Researcher: The target is SWR1-complex protein 7 from Kluyveromyces lactis: MSTQNDSIALLLLQITLYHQQELAHADSSLSLDELLVEPIVDNTVVEKFTSHSMVQIYAPELAPLNIRSIKGLISDLFTNTNIQEPKNLITLANHYYSERLNYLQEEKIPELIQQMKDEYRKLAE

The starting binder is a nanobody: QLQLVESGGGLVQAGGSMRLSCAASRNIIFMNVGWHRQAPGKQRELVAKIGYFFIKYADSVKGRFTISRDNTKNTVYLQMNSLKVEDTAVYYCAARDAGDDEPYWGQGTQVTVSS

Predicted starting complex, target first:
């Protein structure tokens, strides 16, 4: 349910973060620390996100979204993600990465172990 | 341009369950859809909200209420379990496009929890 969306949220945050790093590197008047809190979201972010294979394959409904909609999704991540740390692109991305790891550890890996145990039992037939 | 119609409200005994529905006139997959409630003499408060990347609950309903969405029916649900008298209120569905400031509101549905 939410685990695929967590991966897509992480992708959007990572693409946005990388873009801020490039902007700050290219323009010494831009502060990366400020961009991490209030990122510049332009067509580069939108194109990289909507054309990304993860979006095309796992969330194709997002592919036609325009810049206003993508800005809205990023704003929603800032507003609605509940974390203890001060919110910025890095702490938000770390949150969604951790949610994905928790799903893998608590749900997916135990499920796969049980499937392996079931397959082992079938070998006794 | 978006109509929201709530249904499912009514009278229920404390400890009981009830499901509210919010049917939208068009696709709401990218919208933030929430349930708000307003008890007499109190301010309207957020109960639960669902967006593309998140689900959020008020502390007072965590563990008892579940918000969900069926995109094929353009409908958002609020499953309310272990109802308390203090849950008595008019419940409103609200929907807002991601990034928009102005939500669309439904007319509301009354939920009354009796002891």
């Amino acid at each position: 349910m939410s685990t695929q969306n967590d991966s897509i949220a992480l992708l959007l945050l990572q693409i946005t973060l990388y873009h801020q790093q490039e902007l700050a590197h290219a323009d010494s008047s831009l502060s990366l620390d400020e961009l991490l809190v209030e990122p510049i979201v332009d067509n580069t972010v939108v194109e990289k996100f909507t054309s990304h294979s993860m979006v095309q394959i796992y969330a194709p409904e997002l592919a036609p979204l325009n810049i206003r909609s993508i800005k809205g999704l990023i704003s929603d991540l800032f507003t609605n993600t509940n974390i203890q740390e001060p919110k910025n692109l890095i702490t938000l991305a770390n949150h969604y990465y951790s949610e994905r790891l928790n799903y893998l550890q608590e749900e997916k890996i135990p499920e796969l172990i049980q499937q392996m145990k079931d397959e082992y039992r079938k070998l006794a037939e | 341009q978006l109509q929201l119609v709530e249904s499912g409200g009514g009278l229920v005994q404390a400890g009981g369950s009830m499901r509210l529905s919010c049917a939208a006139s068009r696709n709401i997959i990218f919208m933030n859809v929430g349930w708000h409630r307003q008890a007499p003499g109190k301010q309207r408060e957020l109960v639960a909200k669902i967006g593309y990347f998140f689900i959020k609950y008020a502390d007072s309903v965590k563990g008892r209420f579940t918000i969900s969405r069926d995109n094929t029916k353009n409908t958002v649900y609020l499953q309310m379990n272990s109802l308390k008298v203090e849950d008595t209120a008019v419940y409103y569905c609200a929907a807002r496009d991601a990034g928009d400031d102005e939500p669309y509101w439904g007319q509301g549905t009354q939920v009354t929890v009796s002891s």

Where do they meet?

Modeller: On a mostly helical surface. In the binder's CDR2, F53 nestles among target N5, I8, A9, L73 and L77, Y52 hydrogen-bonds to target N5 and E61, and F54 lies against target D76 and N80. CDR1 reaches target E61, L62, L65 and D76, while CDR3 touches target G72. Numbering is sequential along each chain, not an antibody scheme. All structures and binding effects here are inferred by computation, not observed.

Researcher: What does I28T+E102D do?

Modeller: Predicted affinity increases, and this mutant becomes the incumbent, the design that further replacements build on. Neither CDR1 position 28 nor CDR3 position 102 steadily touches the target, before or after. The binder's G99 gains a backbone hydrogen bond to target D76, so the benefit may be indirect.

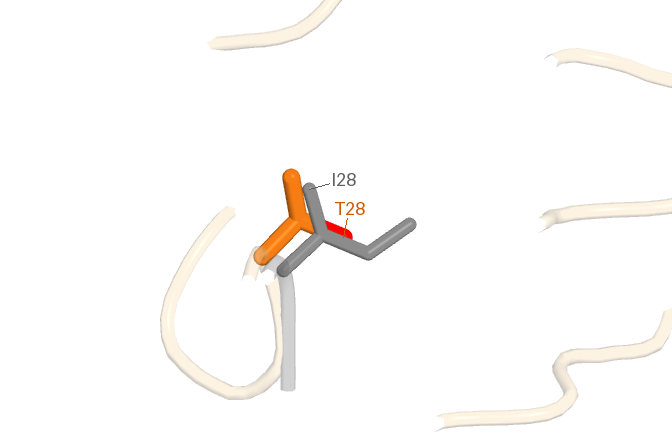
I28T is shown with the old side chain gray and the new orange; target residues, otherwise blue, are too distant to draw. These views use one predicted model apiece and draw its polar contacts as dashes; the text counts only contacts that most of the models share.

Researcher: And F30L+P103D?

Modeller: Predicted binding is about the same, so the incumbent stays. In CDR1, F30 rests against target E61, L62 and L65, which leucine only grazes. CDR3 position 103 has no steady contact either way. The binder also loses hydrogen bonds to target N80 and D76, at no evident net cost.

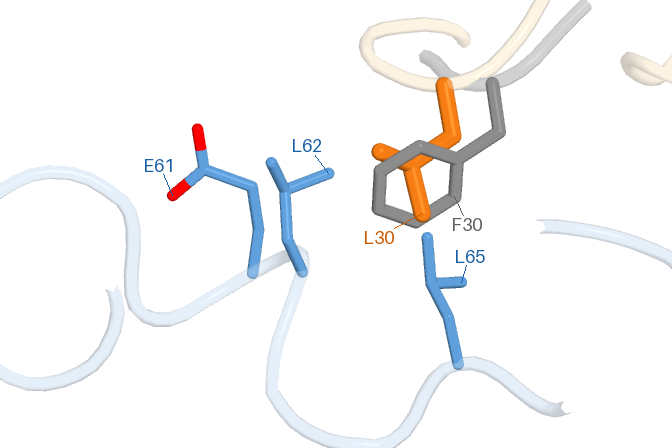
F30L is shown with target E61, L62 and L65.

Researcher: What about A98P+P103L?

Modeller: The calculation has no real preference, and neither is kept. Proline in CDR3 meets target G72 and L73 as alanine does, while L103 finds no partner. Binder F30 slips off target E61 and L62, and binder K49 loses its hydrogen bond to target N80.

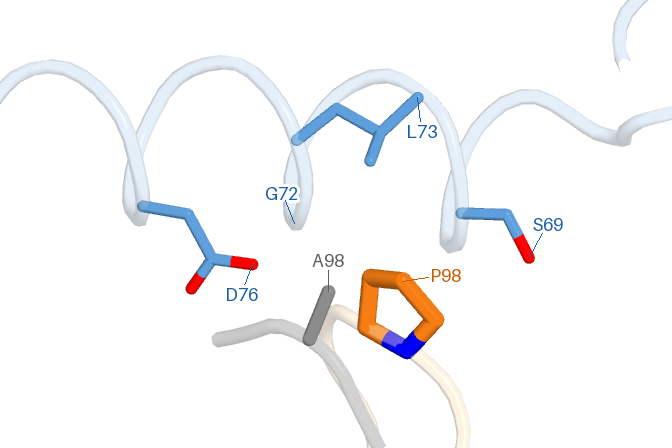
A98P appears beside target S69, G72, L73 and D76.

Researcher: How does F53I+F54L fare?

Modeller: Predicted binding is far weaker. In the incumbent, F53 fills a largely hydrophobic target patch including I8, L12, L73 and L77, while F54 covers target D76 and N80. The mutant cannot be placed reliably, so its contacts are unknown. Smaller aliphatic side chains probably cannot substitute for one or both rings.

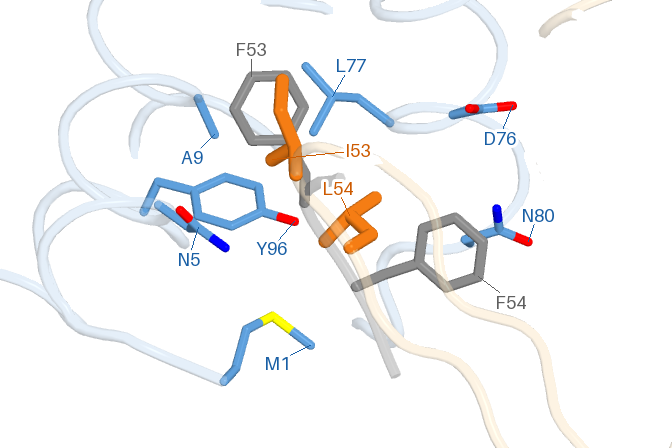
F53I+F54L is shown with target M1, N5, A9, D76, L77, N80 and Y96.

Researcher: And Y52N+K56T, also in CDR2?

Modeller: It underperforms badly in silico. N52 keeps the backbone hydrogen bond to target N5 and touches L73, but loses tyrosine's hydrogen bond to target E61 and its packing against E61 and L62. T56 gives up only a glancing contact with target N80. The missing tyrosine is thus the likelier cause, though it isn't isolated.

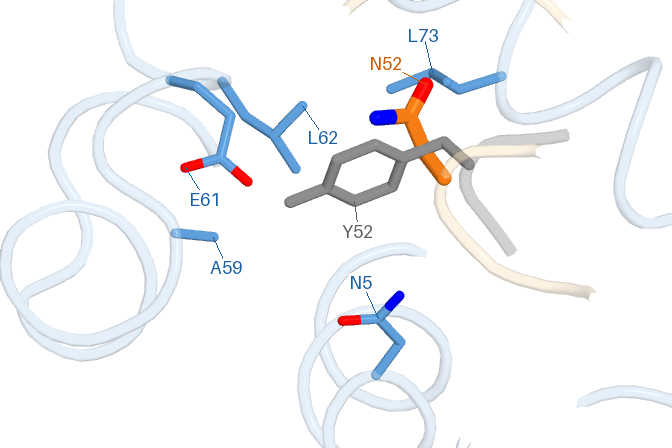
Y52N is drawn with target N5, A59, E61, L62 and L73.

Researcher: What happens with N32P+P103Y?

Modeller: The modelled interface deteriorates. In CDR1, N32 hydrogen-bonds to target D76, whereas proline merely leans on it. Y103 makes no steady contact. Binder F30 shifts from target E61 and L62 toward S69, and the bond to target N80 goes, perhaps because proline reshapes the loop.

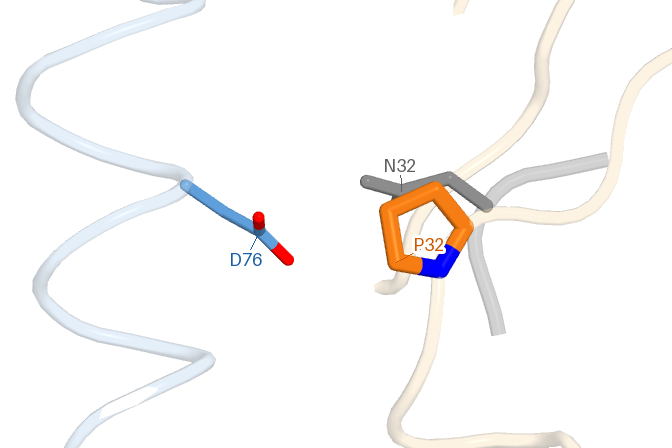
N32P is shown beside target D76.

Researcher: And N32D+G99H?

Modeller: Predicted affinity decreases sharply. D32 puts a negative charge beside target D76 in place of a hydrogen bond. In CDR3, H99 trades glycine's backbone bond to D76 for hydrogen bonds to target R68. Both charge repulsion and the loss of glycine could contribute.

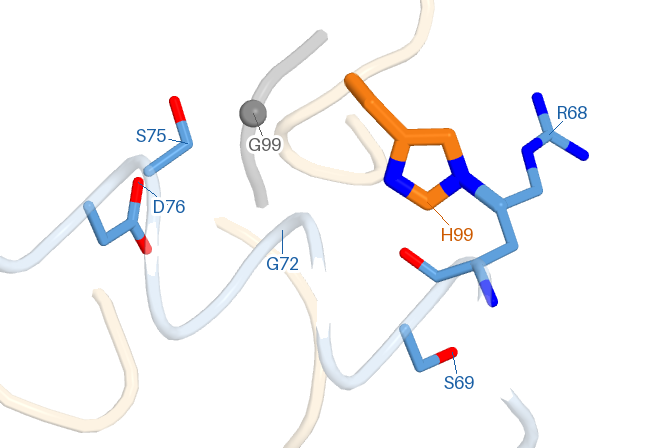
G99H appears with target R68, S69, G72, S75 and D76.

Researcher: What of I50N+G99Y?

Modeller: It is strongly disfavored by the calculation. Y99 lies against target R68, K71 and G72, but the backbone bond to target D76 again disappears, suggesting that bulk fits poorly here. CDR2 position 50 has no steady target contact either way, though a polar residue there might unsettle the nanobody itself.

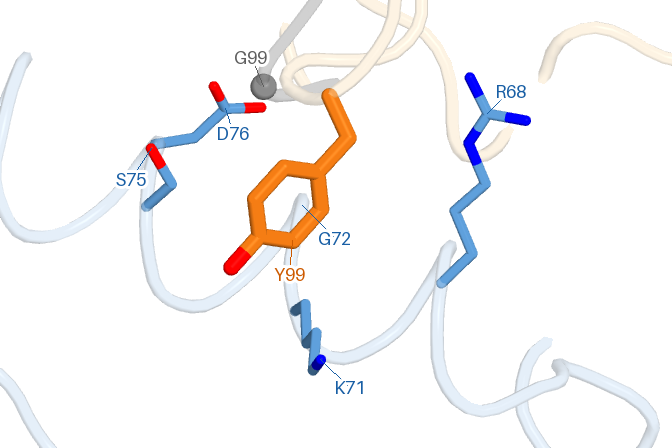
G99Y is drawn with target R68, K71, G72, S75 and D76.

Researcher: How about N32V+D100G?

Modeller: The modelled interface improves, making this the incumbent. V32 only brushes target D76, giving up asparagine's hydrogen bond, and G100 gives up a salt bridge to target R68. In exchange, binder R96 forms a salt bridge with D76, and binder G99 bonds backbone to backbone with target G72. Together, the replacements may let CDR3 settle against the helix.

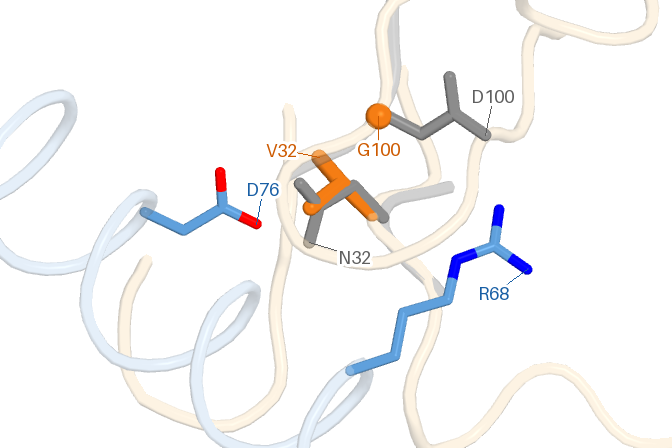
N32V+D100G is shown with target R68 and D76.

Researcher: What does P103D do alone?

Modeller: Predicted binding is probably weaker, so it is left out. Neither proline nor aspartate steadily touches the target, and the contacts offer no explanation.

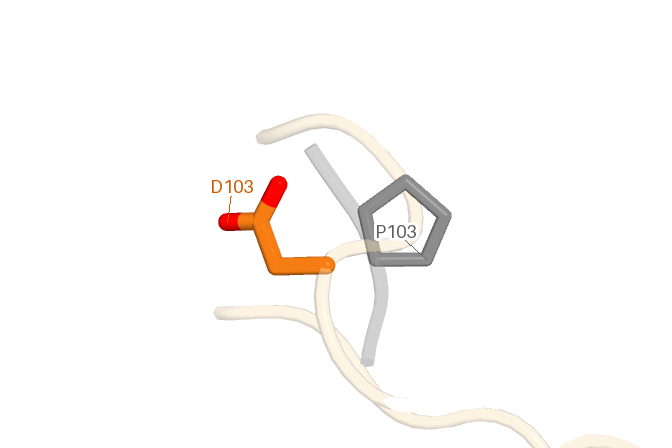
P103D is shown with no target residue near enough to draw.

Researcher: And binder R96Y?

Modeller: Predicted affinity is essentially unchanged, and arginine stays. Tyrosine loses the salt bridge to target D76 and finds no steady partner. New binder contacts elsewhere, with target D76, M1 and N82, may compensate, or the bridge may contribute little.

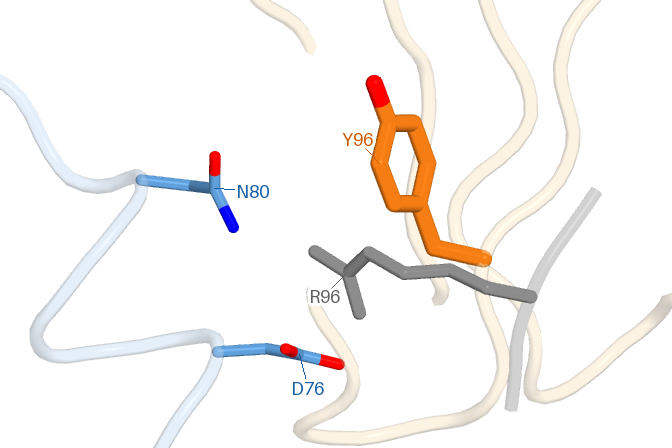
R96Y appears with target D76 and N80.

Researcher: What about F30L alone?

Modeller: It outperforms the incumbent in silico and takes its place. Leucine only skims target E61, L62 and L65, where phenylalanine sits snugly, so the contacts don't explain the gain. The earlier neutral result includes P103D and lacks N32V+D100G; either difference could matter.

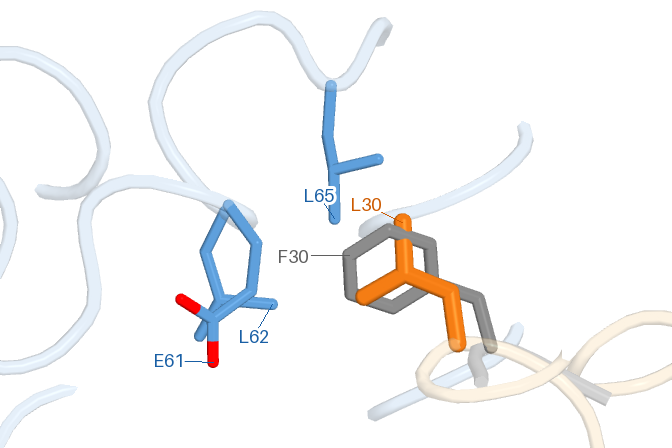
F30L is drawn beside target E61, L62 and L65.

Researcher: And I29E+P103D?

Modeller: The calculation rates it about level, so neither is carried forward. Like isoleucine, E29 in CDR1 rests against target E61, but it brings like charges together. Binder L30 gains contact with E61, possibly offsetting that. D103 still has no steady partner.

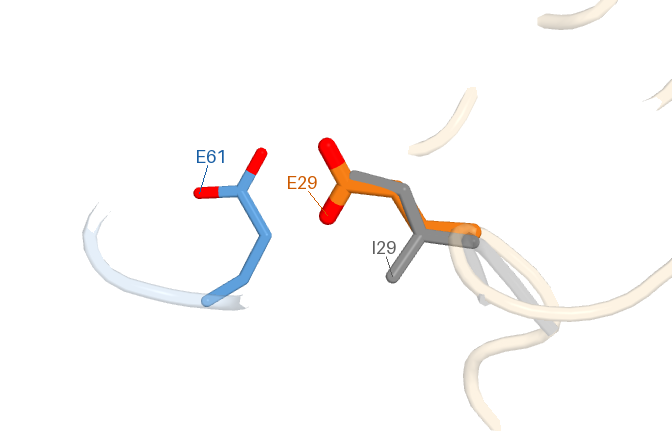
I29E is shown with target E61.

Researcher: How does I55Y+A98S fare?

Modeller: Predicted affinity decreases. In CDR2, Y55 loses isoleucine's contact with target M1. S98 retains alanine's contacts with target G72 and L73, but brings a hydroxyl to a nonpolar spot. Either could be responsible.

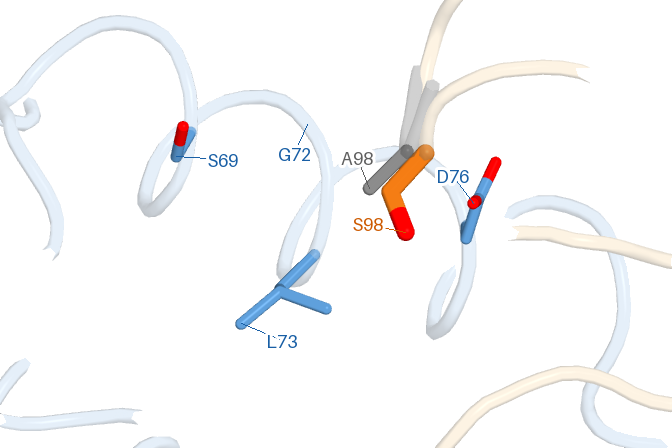
A98S appears with target S69, G72, L73 and D76.

Researcher: And F54W+A98Y?

Modeller: This mutant is disfavored by the calculation. W54 keeps target D76 and N80 and adds L77. Y98 keeps target L73 but leaves G72 for S69 and D76. The binder gains bonds to target R68, yet loses contact with target M1 and the backbone bond from its own G99 to D76. The larger rings may displace the loops.

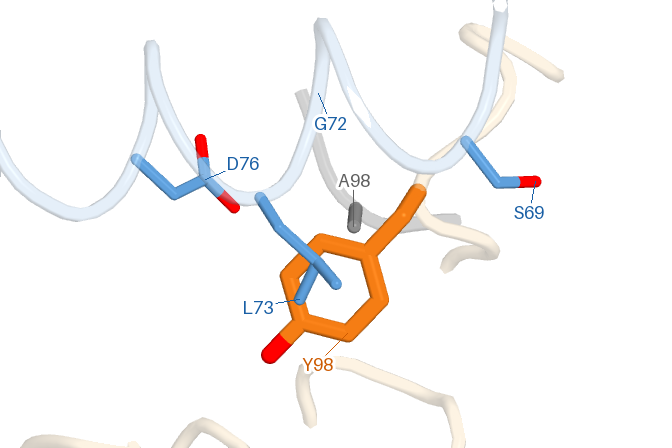
A98Y is drawn with target S69, G72, L73 and D76.

Researcher: Which design is best overall?

Modeller: The one carrying I28T+F30L+N32V+D100G+E102D, whose predicted binding is far stronger than the starting design's: QLQLVESGGGLVQAGGSMRLSCAASRNTILMVVGWHRQAPGKQRELVAKIGYFFIKYADSVKGRFTISRDNTKNTVYLQMNSLKVEDTAVYYCAARDAGGDDPYWGQGTQVTVSS

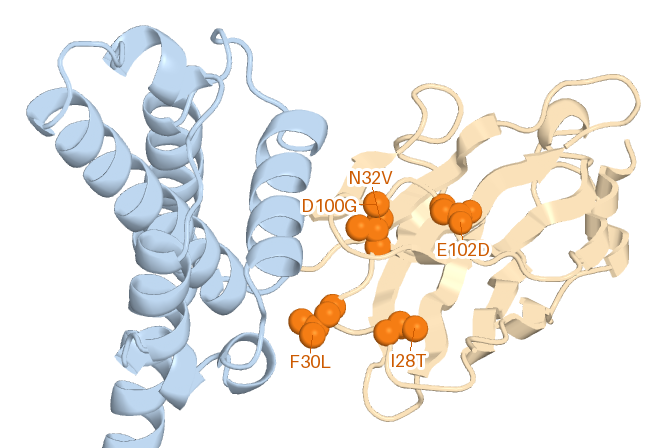
The final complex shows the target in pale blue and the binder in pale orange, with side chains that differ from the start as orange spheres.

Researcher: What does this target want from a binder?

Modeller: The predictions favor an aromatic CDR2: Y52 bonding to target N5 and E61, F53 filling the hydrophobic patch, and F54 covering target D76 and N80, supported by binder I55 against target M1. In CDR3, they favor small residues, with A98 against target G72 and L73 and G99 offering its backbone to G72 and D76. They also prefer leucine at binder position 30, V32 paired with G100, and T28 paired with D102.

They argue against shrinking the CDR2 aromatics, placing an acid beside target D76, or putting bulky rings at binder positions 98 and 99, although each warning comes from paired replacements. Extra contacts with target R68 do not rescue any mutant that gains them.